# Mutating a minibinder against a putative exonuclease from Hahella

The starting design was a helical minibinder of 64 residues, modelled against a putative exonuclease from Hahella. Nothing was measured at the bench: the structures and all effects on binding are computational predictions.

Target sequence: MNIGLELFKEWLTSSRVVVLDTETTGLDDQAEVIEISVMDMRGNVLFDQLVRPLNPVPPEAAEIHGVTNEKLANKPNFPDVYISLWRAIGGRTVVAYNADFDRRLLKQTCAAYRLPMIEANWQCAMNAYARYRKEPDAKRGGYRRQSLAKAAAQMGIEVYGAHRAVADCFTTVEVIRAVAALSEPAHHNTNL

Starting design: MNEKVKKFLEKAEKILSKIDDFDEFPDKADELEEEYLEEYGKEGYEEFSKKYHFLKLKIFRKNK

Predicted complex (target, then binder):
Amino acid sequence: MNIGLELFKEWLTSSRVVVLDTETTGLDDQAEVIEISVMDMRGNVLFDQLVRPLNPVPPEAAEIHGVTNEKLANKPNFPDVYISLWRAIGGRTVVAYNADFDRRLLKQTCAAYRLPMIEANWQCAMNAYARYRKEPDAKRGGYRRQSLAKAAAQMGIEVYGAHRAVADCFTTVEVIRAVAALSEPAHHNTNL
Amino acid sequence: MNEKVKKFLEKAEKILSKIDDFDEFPDKADELEEEYLEEYGKEGYEEFSKKYHFLKLKIFRKNK
Repeated sequence: MNIGLELFKEWLTSSRVVVLDTETTGLDDQAEVIEISVMDMRGNVLFDQLVRPLNPVPPEAAEIHGVTNEKLANKPNFPDVYISLWRAIGGRTVVAYNADFDRRLLKQTCAAYRLPMIEANWQCAMNAYARYRKEPDAKRGGYRRQSLAKAAAQMGIEVYGAHRAVADCFTTVEVIRAVAALSEPAHHNTNL
Repeated sequence: MNEKVKKFLEKAEKILSKIDDFDEFPDKADELEEEYLEEYGKEGYEEFSKKYHFLKLKIFRKNK
């Protein structure tokens, strides 16, 4: 049994599964979410928002991701979008690529505004993909984890990047679809 | 920016940008930070640490 493959197949067939991705001001416990995208498994965008942070974006971070304080100045802050985000993800299975990161960043962003974390069943596509590939990690045990970019390359997926967080949501869905498609019985009505 | 810090950050960027094993990145990043401290002690460390955070963010974002 391939546990990663079974998770991908289950996620693809559930109407309660969404993919989430974020962009943030940093990596540490002071970082805030500044972009959130949520997509269903059919590729429909359910939420896609730039979010004005509590603290100004450092110039160094803006240089990296292109999201400047000017671009954020007229955007809603996190409390303004909280209910809409809750409706997109609350009570659902939320898949993220490296989900511990996005979950932590969302939780600390909620905490910065004294808002409760939105309850969801968090699942990690990175961990599931590692279990699908079954490449041993001799140094750490278990299976090697692959970055999203590496997973996309391994599955022959071209990455299209017009929008940062939504593009990564699309890529995550495409990786899940590609893995699940390789395991399907022969498709008599498809040209492979 | 301190010239020692600049040179070390350029070295670190070259090394970290070539890592294609997801779990190797945090280990190598920590190792390079310890190497800075071993070589320079606290000289320039406040400036190094601040800029190193953003270097890590840049590479993390590309490899996400």

The binder sat across two patches. Its third helix laid F54, L57 and F60 on a largely nonpolar surface that included target L27, P58, A61, I64 and F101, while binder R61 and K64 formed salt bridges with target E23 and D21. Around the start of its second helix, a cluster of aspartates faced target R140, R144, R145 and K150, with binder F22 resting on target M126. Each variant was made from the best design so far, the incumbent, and compared with it.

Variant 1. D23Y replaced a helix 2 aspartate that formed a salt bridge with target R145, contacted R140 and lay near the like charge of D137. The mutation was computed to be strongly unfavorable. No reliable pose emerged, but losing the salt bridge or adding a bulky ring may have outweighed any relief from repulsion.

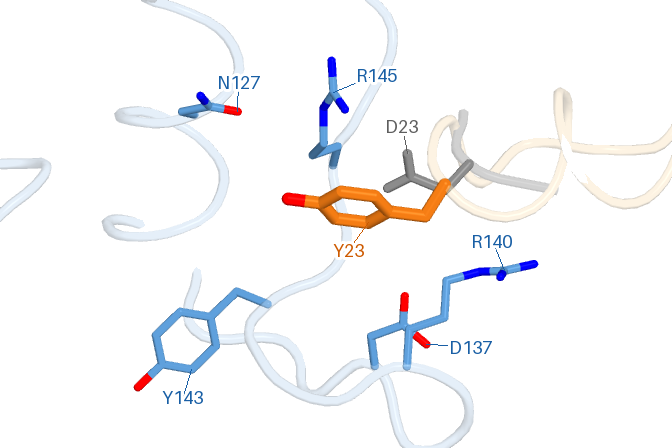
D23Y near target D137, R140 and R145, with the old side chain in gray, the new one in orange and target residues in blue. Here and below, any dashes link polar atoms that lie close in one sampled model; the text follows the consensus of the predictions, so the two can differ.

Variant 2. N63R changed an asparagine at the end of helix 3 that only grazed target S147 and L148. It came out unfavorable, and the binder could not be placed with confidence. A positive charge may have been unwelcome near the target's basic patch.

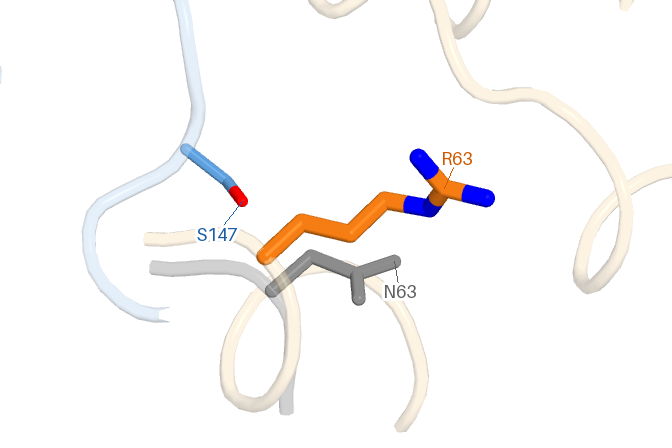
N63R beside target S147.

Variant 3. F22Q and L57W altered both patches: binder F22 had packed against target M126, R145 and S147, and binder L57 against target G26, L27, A61 and I64. The pair was computed to be highly unfavorable. There was no dependable pose to inspect. Glutamine may have given up useful packing, or tryptophan may have been too large.

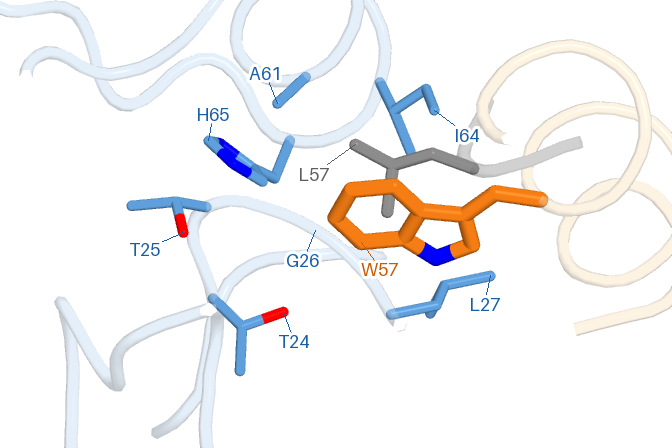
L57W among target G26, L27, A61, I64 and H65.

Variant 4. D21E lengthened a binder loop residue paired with target R144, while D23Y again replaced the partner of target R145. The prediction was strongly unfavorable, and the pose uncertain. Since D23Y had done similar damage alone, this said little about D21E.

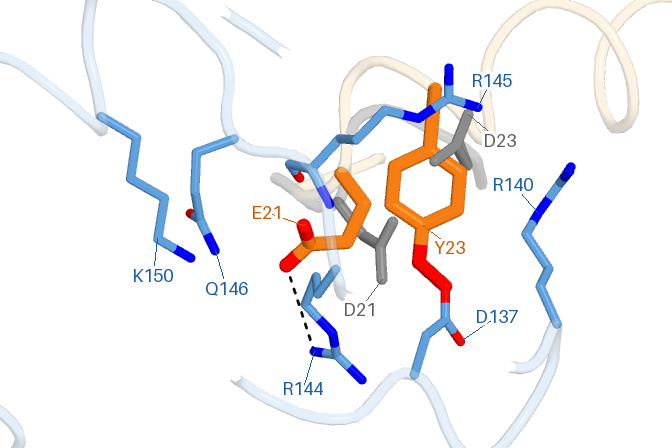
D21E and D23Y near target D137, R140, R144 and R145.

Variant 5. F54V and F60M removed two rings from helix 3, the first lying on target P58, E60 and A61, the second on target L27 and F101. Together they were computed to be unfavorable. The complex had no trustworthy arrangement, so lost nonpolar coverage was only a plausible cause, and neither mutation could be singled out.

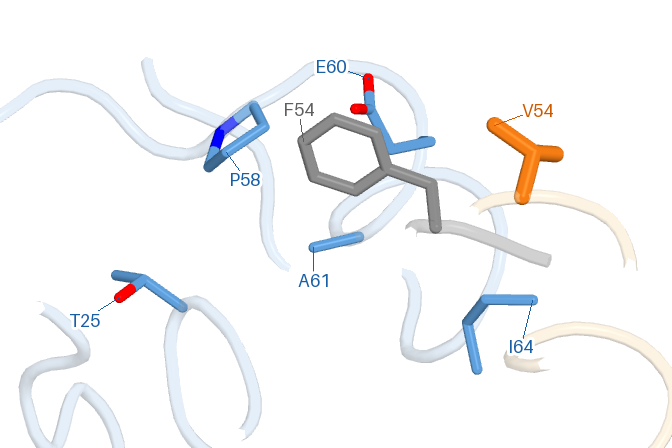
F54V beside target P58, E60 and A61.

Variant 6. K56R and L57F changed neighbors in helix 3. The lysine had brushed target L27, while the leucine sat on target G26, L27, A61 and I64. This combination was computed to be favorable and became the incumbent. Binder F57 reached target T25 and H65 as well as G26, L27 and A61, though binder R61 lost a hydrogen bond to the backbone of target I64. Binder R56 stayed peripheral, making the broader ring the likelier contributor, although the two were not separated.

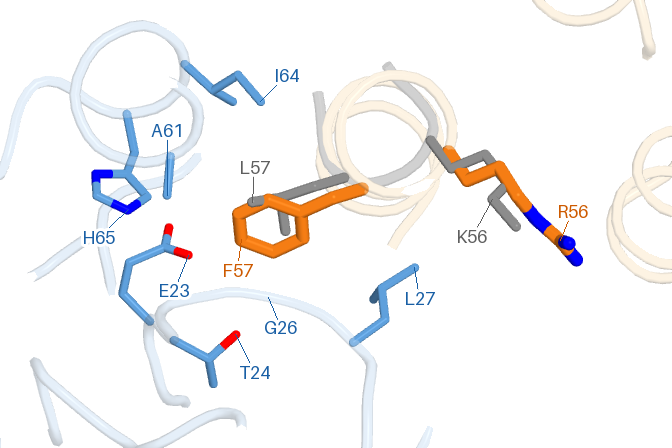
K56R and L57F with target G26, L27, A61, I64 and H65.

Variant 7. N63F returned to the asparagine that skimmed target S147 and L148. The computed effect was favorable, and the mutation was kept. The ring packed against target Q146 and S147, and binder D20 and F22 gained backbone hydrogen bonds with target S147 and R145, respectively. Better seating along this target loop may have outweighed the losses, which included the salt bridge from binder D20 to target K150.

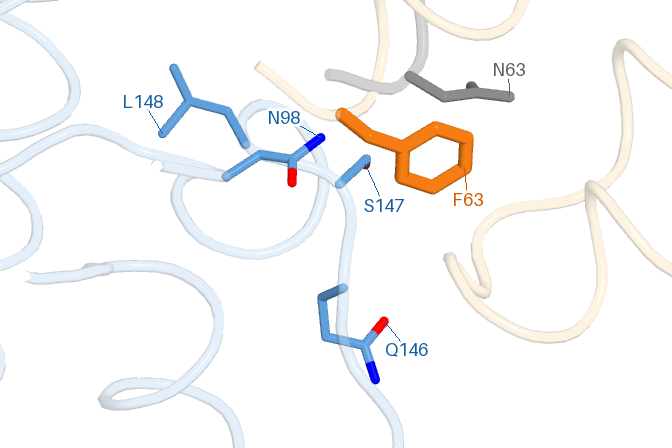
N63F near target N98, Q146, S147 and L148.

Variant 8. F22Y added a hydroxyl to the ring lying against target N98, M126 and R145. Predicted binding was essentially unchanged, so the incumbent stayed. The tyrosine kept that packing and hydrogen-bonded to target N98, while binder R61 lost a bond to the backbone of target H163. The gain and loss may have cancelled.

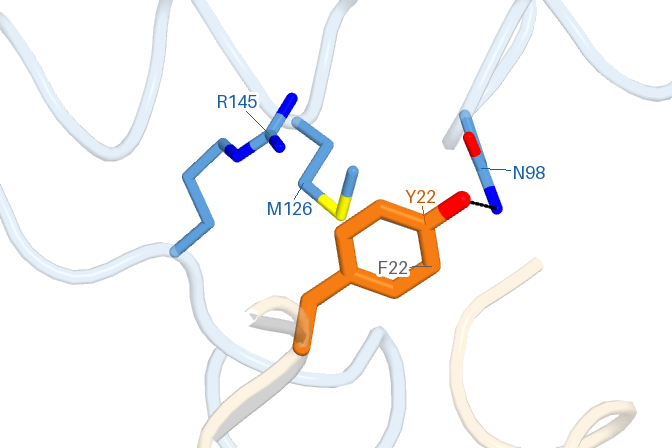
F22Y against target N98, M126 and R145.

Variant 9. F22Y was combined with F57L, which restored leucine where the ring now covered target T25, G26, L27, A61, I64 and H65. The result was computed to be strongly unfavorable. Leucine reached only target G26, L27 and I64. Because F22Y alone had been neutral in the same incumbent, the reduced packing at binder position 57 was the probable cause.

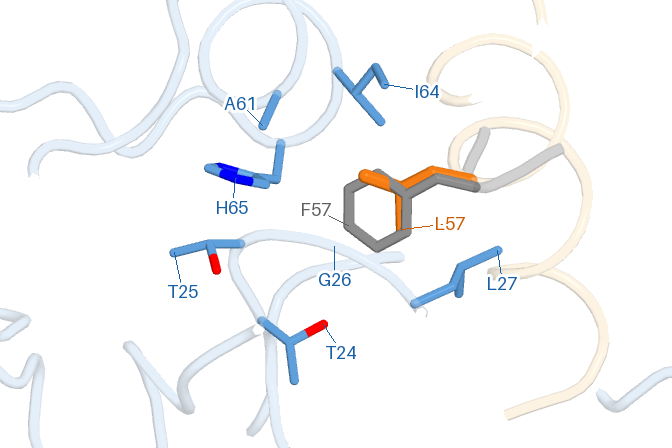
F57L among target T25, G26, L27, A61, I64 and H65.

Variant 10. D21Y replaced the binder loop aspartate that paired with target R144 but sat near the negative D137. It was favorable in the computation and was carried forward. The tyrosine packed against target E135, R144 and Q146 and hydrogen-bonded to E135, while binder D20 regained its salt bridge with target K150. A neutral, polar ring probably suited these mixed charges better than an acid did.

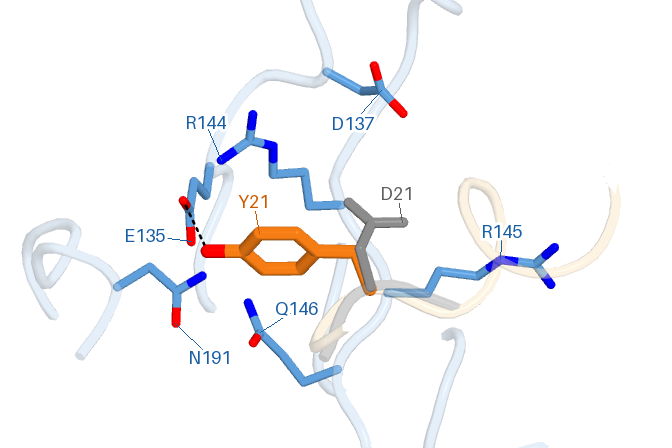
D21Y with target E135, D137, R144 and Q146.

Variant 11. F22Y, at the ring touching target M126 and R145, came with E35K, at a helix 2 position with no lasting target contact. The pair was computed to be neutral and was not kept. Binder Y22 made the same contacts as phenylalanine and K35 stayed off the interface, which fit the lack of change, though binder K62 lost a backbone hydrogen bond with target L148.

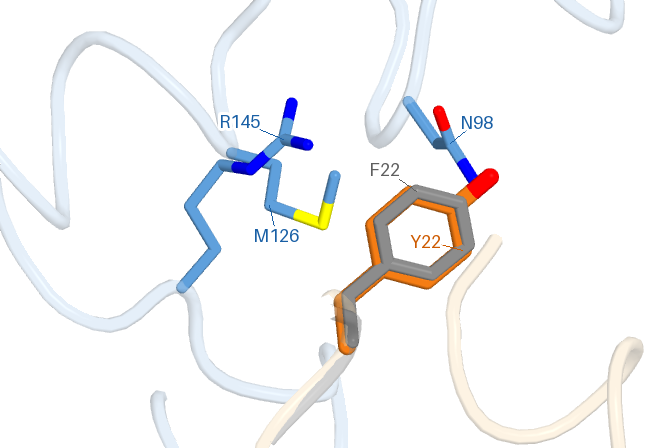
F22Y beside target N98, M126 and R145.

Variant 12. F22Y, P26A and D27E all fell in helix 2. The phenylalanine had touched target M126 and R145, the proline had no consistent partner, and the aspartate paired with target R140. Computed to be favorable, the trio became the incumbent. Binder E27 bridged to both target K139 and R140, and binder Y22 added packing on target N98, although binder D20 again lost its salt bridge. Glutamate's longer reach may have helped, as may alanine's better fit to a helix, but no mutation could be credited individually.

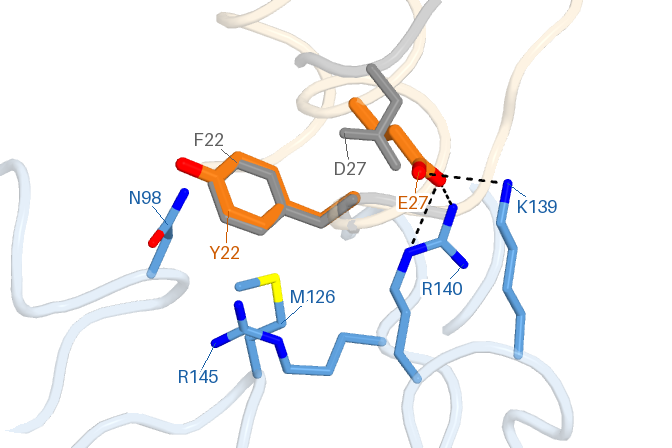
F22Y and D27E with target N98, M126, K139, R140 and R145.

Variant 13. F57R put a charged side chain in place of the ring spanning target T25 to L27, A61, I64 and H65. The predicted effect was very unfavorable. Arginine hydrogen-bonded to the backbone of target T24 but gave up A61 and H65, and neighboring binder residues lost contacts too. The new bond apparently could not pay for poorer packing and a charge on a largely nonpolar surface.

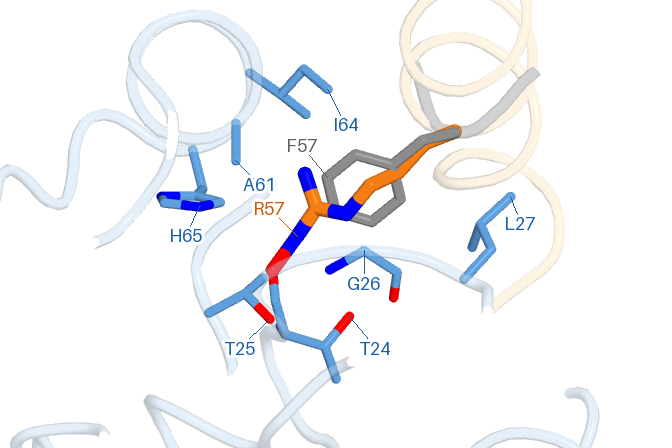
F57R among target T24, L27, A61, I64 and H65.

Variant 14. E27H and F57I changed the partner of target K139 and R140 and that same helix 3 ring. They were computed to be strongly unfavorable. Histidine lay against target R140 without either salt bridge, and isoleucine touched only target G26, L27 and I64. Either loss could have mattered, and the smaller footprint echoed that of leucine in variant 9.

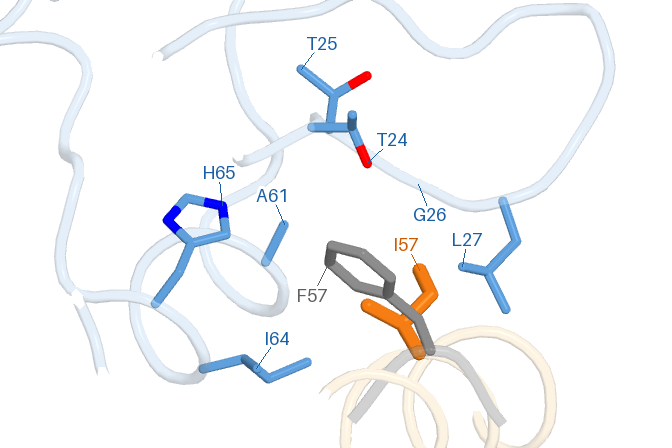
F57I with target T25, G26, L27, A61, I64 and H65.

Variant 15. F54K replaced the ring resting on target P58, E60 and A61. The model found it unfavorable. Lysine kept contact only with target E60 and formed no salt bridge there, suggesting that covering the proline and alanine mattered more than offering an opposite charge.

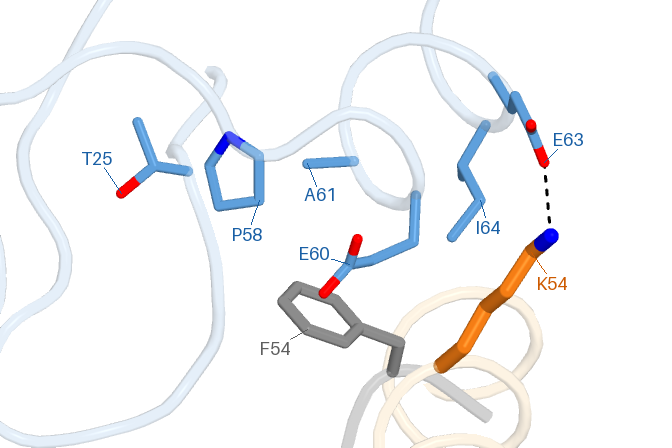
F54K near target P58, E60, A61 and E63.

Variant 16. F63V shrank the side chain lying against target S147. Computed binding hardly moved, and the incumbent stood. Valine made only glancing contacts, and binder D20 and Y21 lost hydrogen bonds. Binder K64, however, gained contacts with target Y97, N98 and L148, which may have compensated.

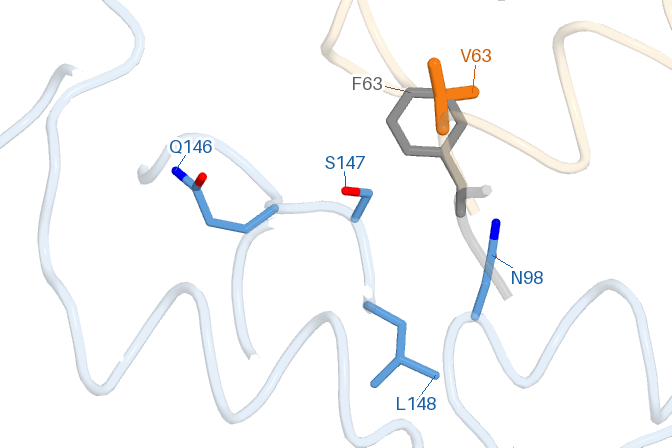
F63V beside target N98, Q146, S147 and L148.

Variant 17. E31Q removed the charge from a helix 2 residue that scarcely reached target K139. It was computed to make no real difference and was not retained. Glutamine had no persistent target contact, consistent with a position at the margin of the interface.

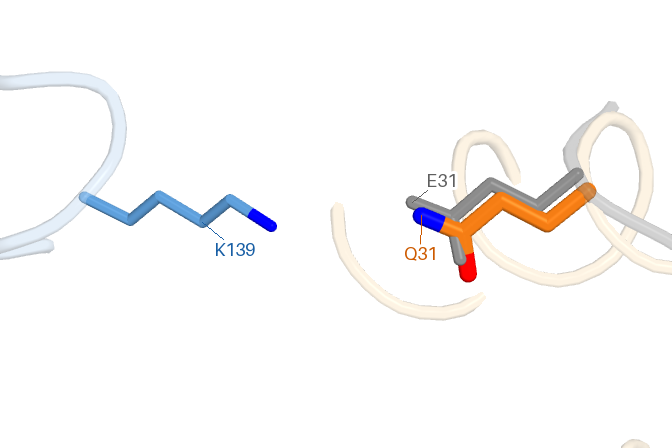
E31Q near target K139.

Variant 18. K64R exchanged the binder's terminal lysine, which formed salt bridges with target D21 and D102, bonded to the backbone of T22 and touched F101. The prediction was neutral, so lysine stayed. Arginine preserved those interactions and added another hydrogen bond to target T22, suggesting that the shared positive charge was what counted.

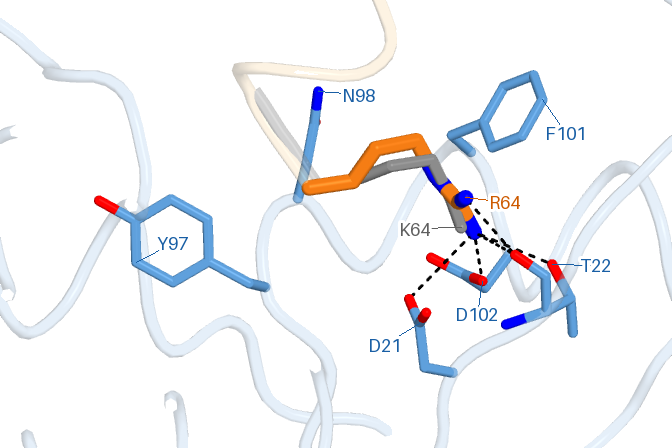
K64R with target D21, T22, F101 and D102.

The best design was variant 12, which carried D21Y, F22Y, P26A, D27E, K56R, L57F and N63F. It was computed to be far more favorable than the start, with a confidently predicted interface.

Final design: MNEKVKKFLEKAEKILSKIDYYDEFAEKADELEEEYLEEYGKEGYEEFSKKYHFLRFKIFRKFK

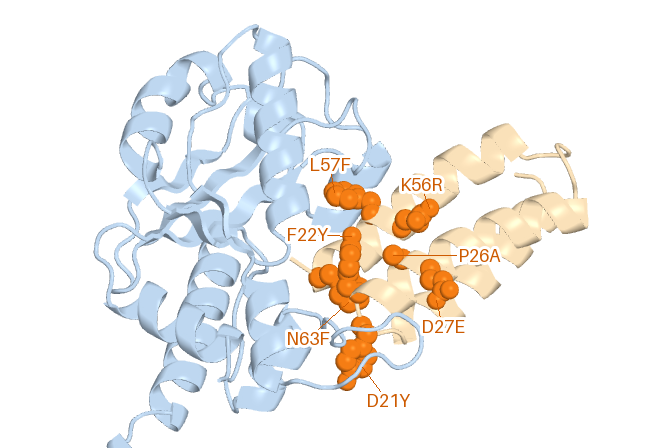
The final complex, with the target in pale blue, the binder in pale orange and side chains that differ from the start as orange spheres.

On the target's nonpolar patch, the predictions favored phenylalanines. Binder position 57 was the clearest case: its ring reached from target T25 and L27 across to A61 and H65, and variants that replaced it with leucine, isoleucine or arginine fared much worse. Binder position 54 preferred phenylalanine to lysine. Binder F60 covered target L27 and F101, but was never changed alone.

Along the target's charged loop, the predictions favored acids at binder positions 23 and 27, facing target R145, R140 and K139, and tyrosine at binder position 21, where the charges were mixed. Binder position 22 accepted phenylalanine or tyrosine, and position 63 phenylalanine or valine. Basic residues at binder positions 61 and 64 met target E23, D21 and D102, with lysine and arginine serving equally at 64. The changes to avoid were tyrosine at binder position 23, a smaller side chain at 57, and positive charge at 54, 57 or 63.